# Changing a nanobody against a RelE/ParE family toxin

The surface this nanobody covers is a stretch of beta strands, partly hydrophobic, bordered by loops that carry several basic side chains. It belongs to a type II toxin-antitoxin system RelE/ParE family toxin from Alphaproteobacteria. Every structure and binding effect described here is computed, not measured.

Target sequence: MQPPVNVLQACFYMSKSGRQPVREWLLEMTREDRPTIGEDIKTLEYCWPVGMPRCRAIKGVRHMYEVRSNISDGRTARVLFLLNGGQMVLLHGFLK

Starting nanobody: QVQLVESGGGLVQAGGSLRLSCGASGTNAVIILMGWYRQASGKQRELVASIILDSIPDYADSVKGRFTISRDNAKNTVYLQMNSLKPEDTAVYYCKALVIAEGDEYDYWGQGTQVTVSS

Folding the sequences together gives this model.
């Protein structure tokens, strides 16, 4: 069996000043929570399309979605991304 | 609760330039998309340009190569540099912001600024 081929390729949005907000946000996550978020993003890379509860489309912006991860202390990590030509461009992360 | 304030409109001769600005206030949430729509007298409001964060612009075909959108994410301010203006660009220009919070999408609009291009 050949190794699986990604359906999508995740990448970090980079601002004009060179900042990568999602990458920086992930580095602030604990060593417990960071892998959980990473695995949910990787699931989208290999298994796209993915529906609720893990992923939803954003109304009002075509090709924009949100991936959700259940992390420690009952919180949900949410990462906004844009699909562009086979890429998941990771735009913004936040906790709820 | 998000307030958008446009500035920079006015009267300009054909071939001239204007720079529109729109500042957003009233939220600590990240504003994912900001942009400009315009409405000429008797016509429907149409997209001119939008930008996701500071790097992913989209333009109407009629303005490509003449207009440039940019955004300062730290200030939540979007700019539209309008060059080589034509009388057909005459319209009220509206700022738009899209905020995404708690799984809901909220559009906010400014009051508009008049741009008039004379021949």
């Amino acid at each position: 069996m050949q190794p699986p081929v990604n359906v999508l390729q995740a990448c970090f949005y980079m601002s004009k000043s060179g900042r990568q907000p999602v990458r920086e946000w992930l580095l602030e996550m604990t060593r417990e929570d960071r892998p959980t978020i990473g695995e949910d993003i990787k699931t989208l890379e290999y298994c796209w399309p993915v529906g609720m509860p893990r992923c939803r489309a954003i109304k009002g912006v075509r090709h924009m979605y949100e991936v959700r991860s259940n992390i420690s202390d009952g919180r949900t990590a949410r990462v906004l991304f844009l699909l562009n030509g086979g890429q998941m461009v990771l735009l913004h992360g936040f906790l709820k | 609760q998000v307030q958008l304030v446009e500035s920079g409109g006015g009267l300009v001769q054909a071939g001239g330039s204007l720079r529109l600005s729109c500042g957003a206030s009233g939220t600590n949430a990240v504003i994912i998309l900001m942009g400009w729509y315009r409405q000429a007298s008797g016509k429907q409001r149409e997209l001119v340009a939008s930008i996701i964060l500071d790097s992913i612009p989209d333009y109407a075909d009629s303005v490509k190569g003449r207009f440039t959108i940019s955004r300062d994410n730290a200030k939540n301010t979007v700019y539209l540099q309008m060059n080589s203006l034509k009388p057909e660009d005459t319209a009220v220009y509206y700022c738009k912001a899209l905020v995404i919070a708690e799984g809901d999408e909220y559009d906010y609009w400014g009051q508009g600024t008049q741009v008039t291009v004379s021949s």

Numbering runs sequentially along each chain, without an antibody scheme. At the start, the binder's CDR1 and CDR2 cover target strand residues M64, L80, L82, L91 and H92, with CDR2 extending to the loop from Y13 to K16. CDR3 reaches target L80, R56 and K96. Each mutant is compared with the reference, meaning the best design so far.

## 1. Position 30

V to T at position 30, in CDR1, leaves the modelled interface about as good as before. Both side chains rest against target H92. Threonine has nearly the shape of valine, so this contact seems to tolerate a hydroxyl without profiting from it. The reference keeps V30.

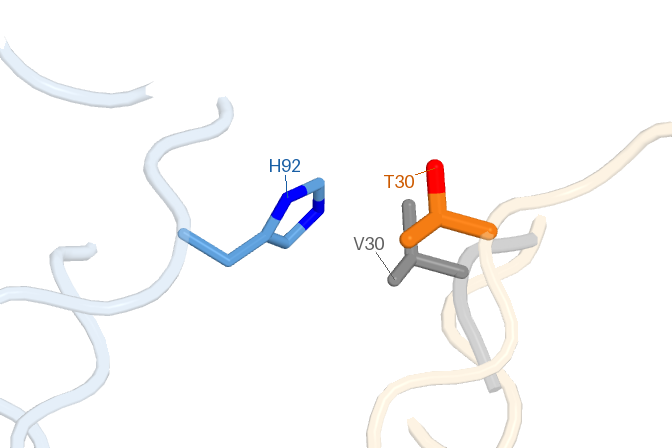
V to T at position 30 beside target H92, with the old side chain gray, the new one orange and target residues blue. Here and below, any dashes link polar atoms that lie close in one sampled model; only those that persist from model to model count as bonds in the text.

## 2. Position 32

I to Y at position 32, in CDR1, is computed to be unfavorable. Isoleucine contacts target M64, L80 and H92, whereas tyrosine keeps only H92, adding a hydrogen bond to it. Binder V30 also loses target H92, and binder L53 loses target L91. The new bond apparently cannot repay the lost hydrophobic packing.

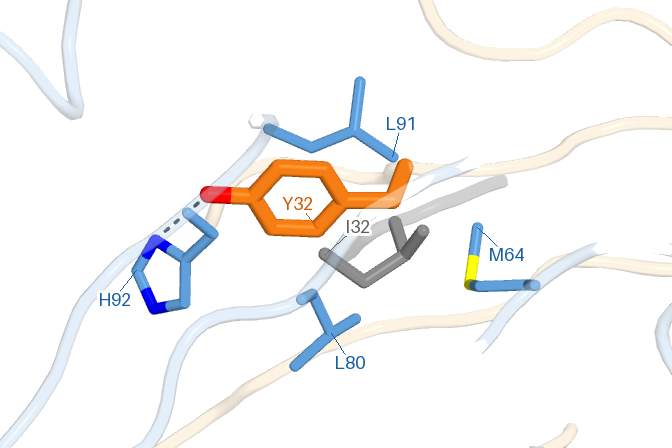
I to Y at position 32, with target M64, L80, L91 and H92.

## 3. Positions 32 and 53

With I to V at position 32 and L to A at position 53, the modelled interface deteriorates sharply, and the binder has no reliable placement. In the reference, I32 sits on the strands and CDR2's L53 lies against target Y13 and L91. Trimming both plausibly removes too much nonpolar surface, though their shares cannot be separated.

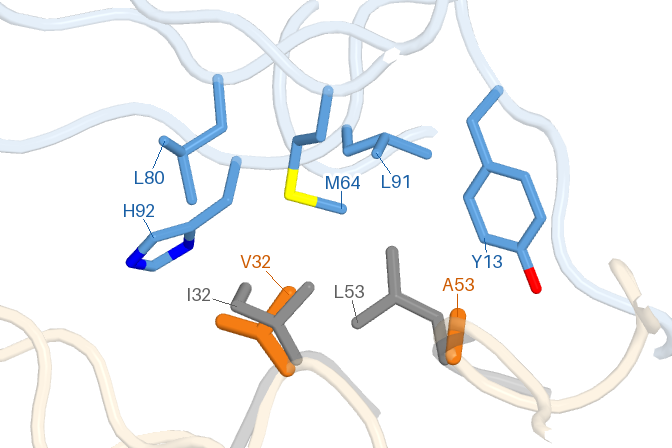
I to V at position 32 and L to A at position 53, with target Y13, M64, L80, L91 and H92.

## 4. Positions 32 and 53

Combining I to H at position 32 with L to K at position 53 is strongly disfavored by the calculation. No dependable binding mode emerges. The pair brings a polar ring and a charge to sites that contact target M64, L80 and L91, where shedding water would probably be costly.

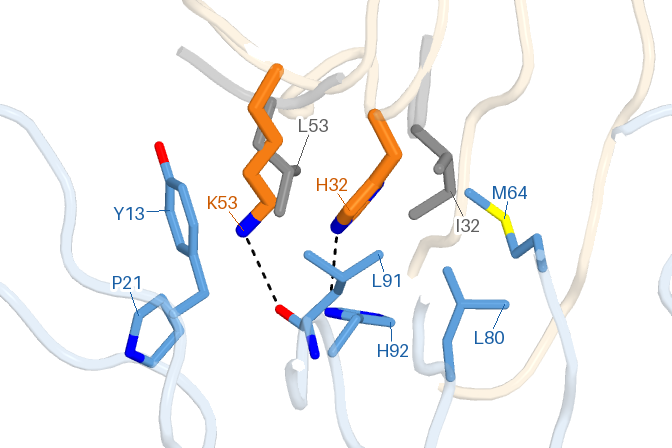
I to H at position 32 and L to K at position 53, with target Y13, M64, L80, L91 and H92.

## 5. Positions 58 and 100

D to N at position 58, together with I to V at position 100, is predicted to strengthen binding. CDR2 position 58 has no lasting target contact in either form. In CDR3, valine keeps isoleucine's contact with target L80, and elsewhere binder I56 gains target Y13. These small differences do not clearly explain the gain or assign it to either change. Both are carried forward in the new reference.

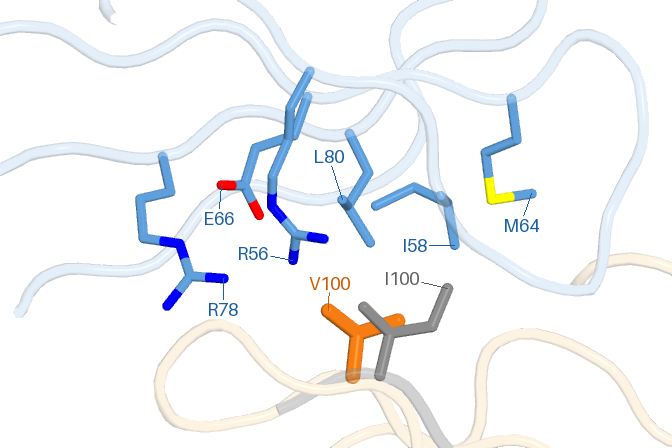
I to V at position 100, with target I58, M64, E66, R78 and L80.

## 6. Positions 55 and 56

The mutant with S to G at position 55 and I to P at position 56 underperforms badly in silico, and its docking is uncertain. In the reference CDR2, S55 only grazes the target's Y13 loop, while I56 contacts target Y13 and L82. Glycine loosens a backbone and proline constrains it, so together they may reshape the loop as well as remove packing.

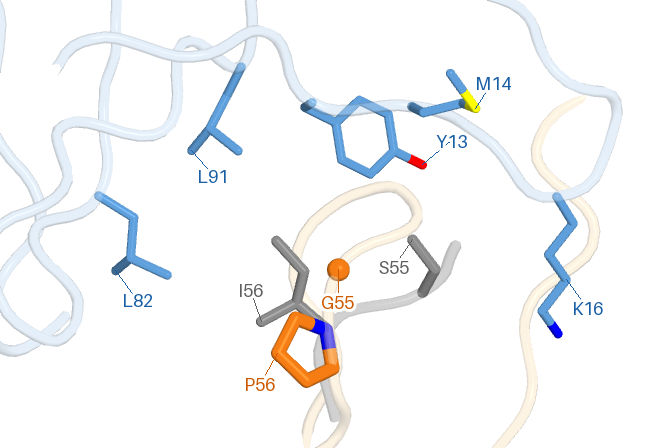
S to G at position 55 and I to P at position 56, overlaid on the reference pose with target Y13, M14, K16, L82 and L91.

## 7. Positions 52 and 53

I to Y at position 52 plus L to R at position 53, both in CDR2, is predicted to weaken binding. Tyrosine retains target M64, L82 and L91, adds V61 and hydrogen bonds to the R62 backbone. Arginine retains target Y13 and L91 and bonds to the L91 backbone.

CDR3 also gains contacts, including a salt bridge from D104 to target K96. However, binder L33 loses target V61, V100 trades target L80 for H92, and E105 loses its bond to the target K59 backbone. The bulkier pair may disturb the surrounding fit more than its new bonds help.

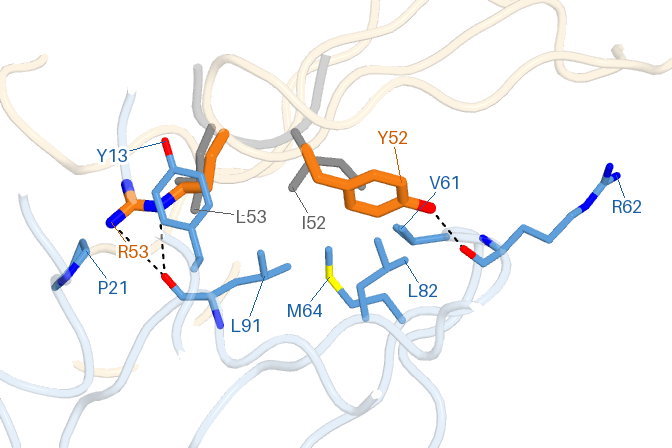
I to Y at position 52 and L to R at position 53, with target Y13, V61, R62, M64, L82 and L91.

## 8. Positions 96 and 104

K to S at position 96 with D to W at position 104, both in CDR3, is computed to be highly unfavorable. Binder K96 only brushes target G60, and serine makes no persistent contact. Position 104 is marginally close to target R56 before and after. Such faint contacts do not explain the loss, which might involve the loop's own shape.

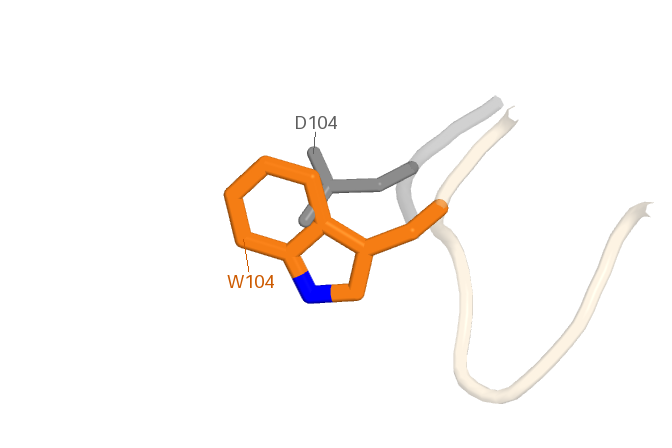
D to W at position 104, with no target residue near enough to draw.

## 9. Position 54

Changing D to M at position 54, in CDR2, makes the modelled interface deteriorate severely, leaving no trustworthy pose. Aspartate hydrogen bonds to target Y13 and the K16 backbone and nestles against S15 and K16, with its own backbone adding further bonds. Methionine is longer and lacks the carboxylate, which suggests this loop needs a compact hydrogen bond acceptor.

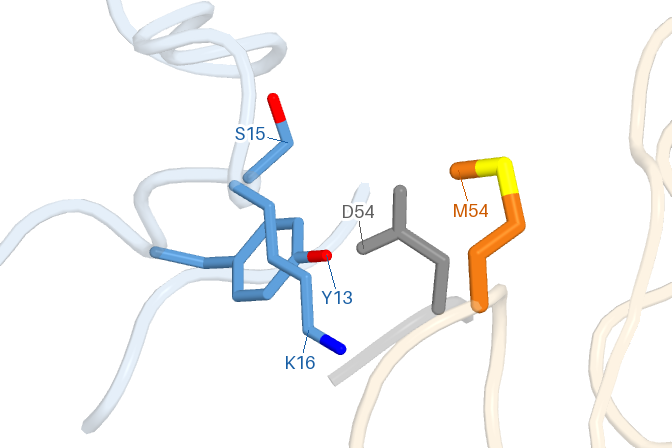
D to M at position 54, with target Y13, S15 and K16.

## 10. Position 30

V to R at position 30 is disfavored by the calculation. Arginine touches target H92 as valine does, so the contacts offer little explanation. A long, charged side chain without a salt bridge partner may be a liability here.

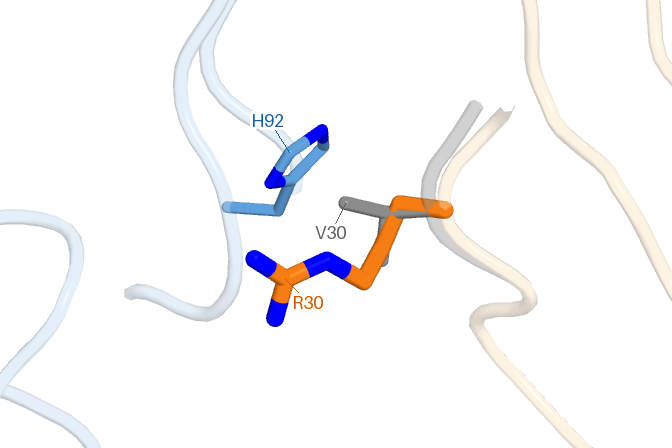
V to R at position 30, with target H92.

## 11. Position 30

V to H at position 30 underperforms in silico. Contact with target H92 again survives. Taken with threonine and arginine, the result suggests that a small, branched shape matters more here than strict hydrophobicity.

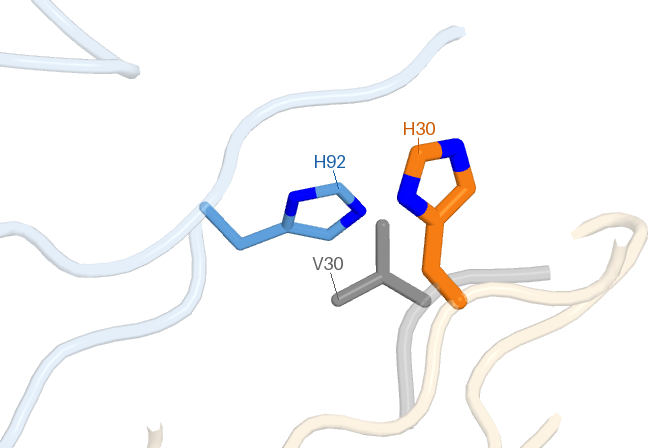
V to H at position 30, with target H92.

## 12. Position 53

L to F at position 53 is computed to be roughly neutral. The ring keeps target Y13 and L91, but the binder shifts. Its V100 gains target H92 and its D104 pairs with target K96, while I32 loses target M64, D54 loses part of its hold on the Y13 loop, and E105 approaches the like-charged target E66. Gains and losses seem to cancel, and L53 stays.

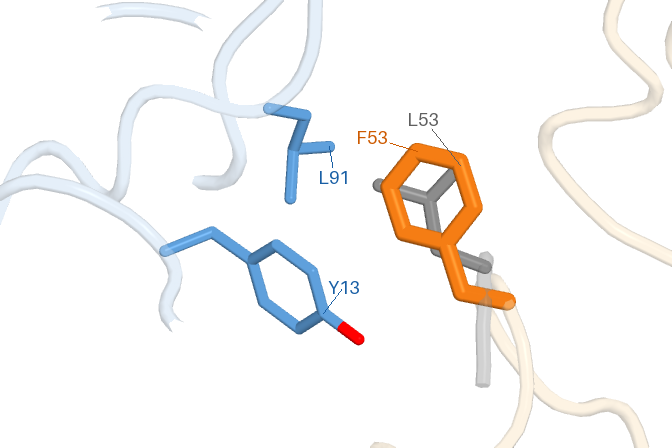
L to F at position 53, with target Y13 and L91.

## 13. Positions 56 and 103

I to S at position 56 and G to P at position 103 are together predicted to weaken binding greatly. Serine gives up isoleucine's contacts with target Y13 and L82. In CDR3, the glycine backbone bonds to target R56, whereas proline merely skims R68 and R78. Either the lost packing or the stiffer backbone could be responsible.

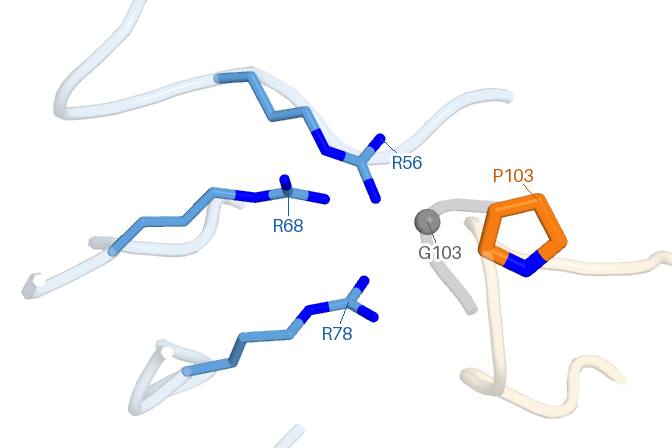
G to P at position 103, with target R56, R68 and R78.

## 14. Positions 32 and 54

Pairing I to H at position 32 with D to Q at position 54 is computed to be very unfavorable, and the binder cannot be placed with confidence. Histidine is a more polar partner for target M64 and L80. Glutamine can hydrogen bond, but it is neutral and may be too long for aspartate's site at target Y13 and K16. Neither change is tested alone.

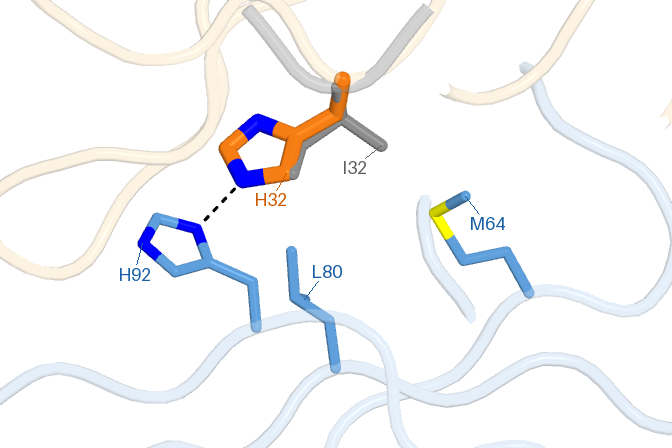
I to H at position 32, with target M64, L80 and H92.

## 15. Position 102

E to S at position 102, in CDR3, makes little difference in silico. A salt bridge to target K96 gives way to a hydrogen bond from the binder's backbone to the same residue. The charge pair appears dispensable, perhaps because water competes for it. The reference retains E102.

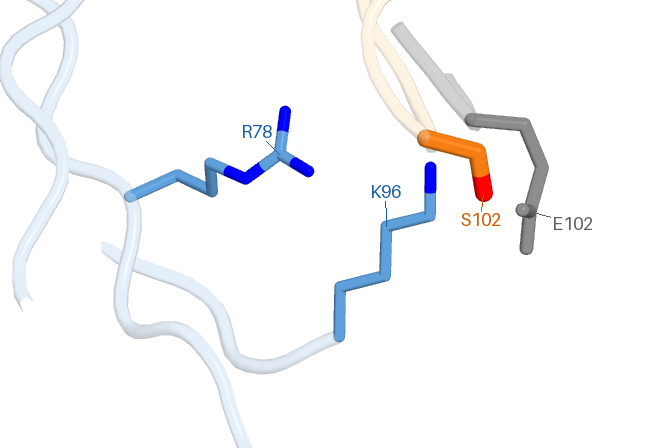
E to S at position 102, with target R78 and K96.

## 16. Positions 52 and 102

The calculation heavily disfavors I to W at position 52 combined with E to D at position 102, and yields no convincing pose. Tryptophan may crowd isoleucine's site on target M64, L82 and L91, while aspartate shortens the reach toward target K96. Since position 102 tolerates serine, tryptophan is the likelier cause, though this is unproven.

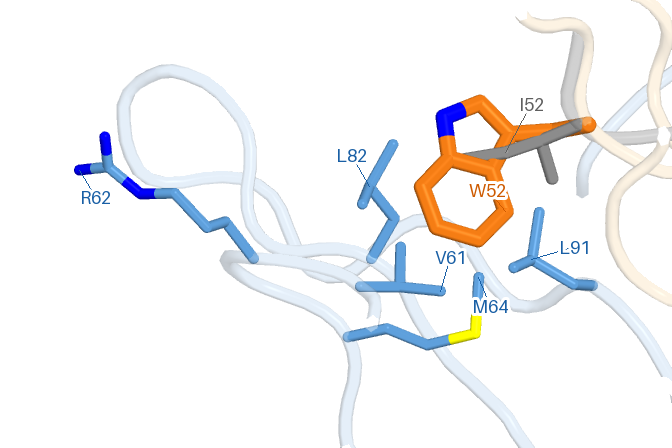
I to W at position 52, overlaid on the reference pose with target V61, R62, M64, L82 and L91.

## 17. Positions 30 and 52

V to P at position 30 with I to L at position 52 underperforms by a wide margin in silico. The binder's position becomes uncertain. Proline could bend CDR1 away from target H92, and leucine, branching differently from isoleucine, could fit less well against target M64, L82 and L91. The pair therefore cannot show whether leucine alone is tolerated.

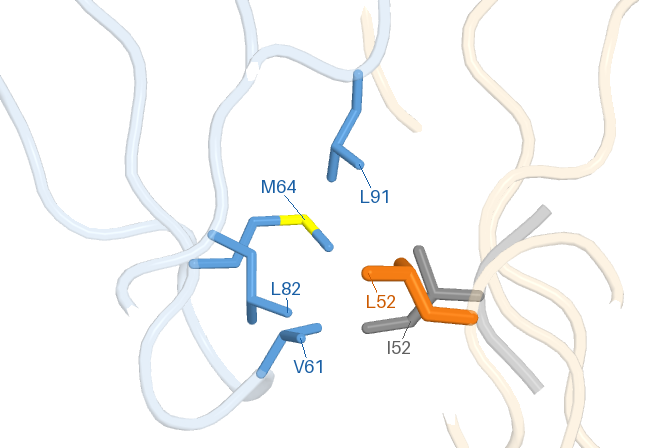
I to L at position 52, with target V61, M64, L82 and L91.

## 18. Position 105

With E to I at position 105, in CDR3, the modelled interface improves. Glutamate forms a salt bridge with target R56, lies along I58 and K59, and bonds to the K59 backbone. Isoleucine gives these up and settles against target F94, while binder V100 moves from target L80 to H92. Covering an aromatic ring is plausibly worth more than those polar contacts. This mutant becomes the reference.

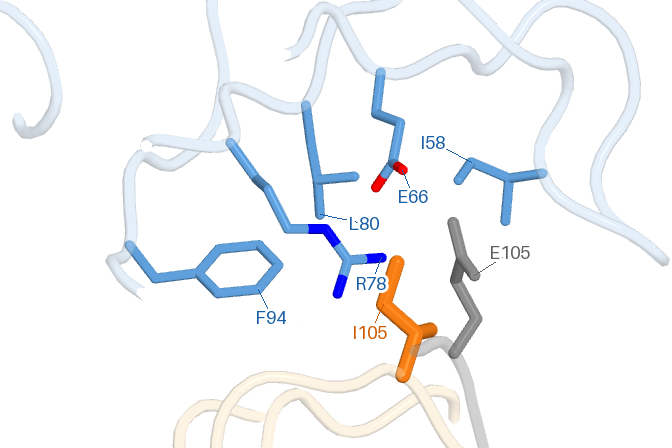
E to I at position 105, with the old binder overlaid on the new pose beside target I58, E66, R78, L80 and F94.

## 19. Positions 52 and 53

I to P at position 52 plus L to T at position 53 is predicted to weaken binding substantially. Proline scarcely reaches isoleucine's partners, target M64, L82 and L91, and threonine keeps target Y13 but loses L91. Binder D54 also loses its bond to the target K16 backbone, and S55 its bond to target Y13. Poorer packing seems to unsettle the adjoining polar network.

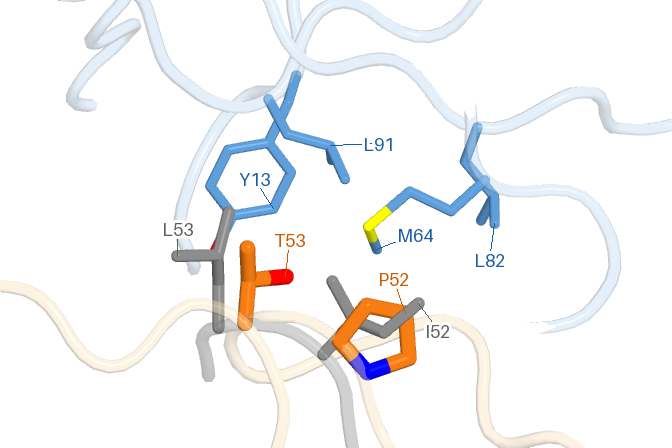
I to P at position 52 and L to T at position 53, with target Y13, M64, L82 and L91.

## What the target wants from a binder

The best design is mutant 18, which far outperforms the start in silico and has a confidently predicted interface. It carries D to N at position 58, I to V at position 100 and E to I at position 105.

Final nanobody: QVQLVESGGGLVQAGGSLRLSCGASGTNAVIILMGWYRQASGKQRELVASIILDSIPNYADSVKGRFTISRDNAKNTVYLQMNSLKPEDTAVYYCKALVVAEGDIYDYWGQGTQVTVSS

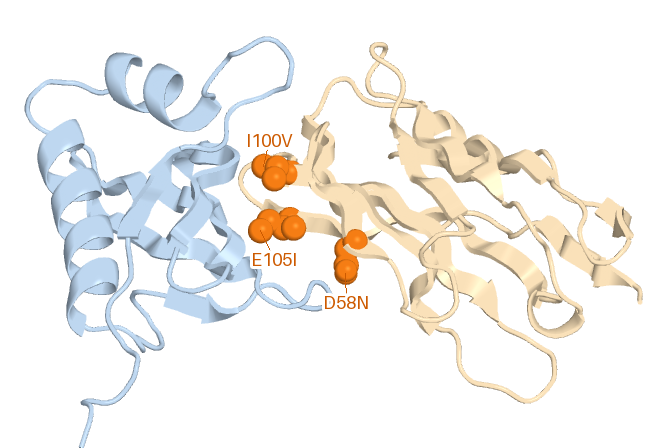
The final complex, with the target pale blue, the binder pale orange and side chains that differ from the start as orange spheres.

The predictions favor medium-sized aliphatic side chains at binder positions 32, 52, 53 and 56, covering target Y13, M64, L80, L82, L91 and H92. Phenylalanine is tolerated at 53, but much of the other evidence comes from paired changes. Beside this patch, they favor aspartate at 54 for the target's Y13 to K16 loop, and a small branched residue at 30 for target H92.

In CDR3, the favored arrangement puts V100 and I105 against target F94, with binder G103 and D104 engaging target R78 and binder K96 bonding to the target G60 backbone. The salt bridges originally made by positions 102 and 105 appear expendable.

The predictions argue against bulk at position 30, losing the carboxylate at 54, and shrinking the hydrophobic core or trading its fit for extra hydrogen bonds. Every mutant that introduces a loop proline also fares much worse, although always alongside another change.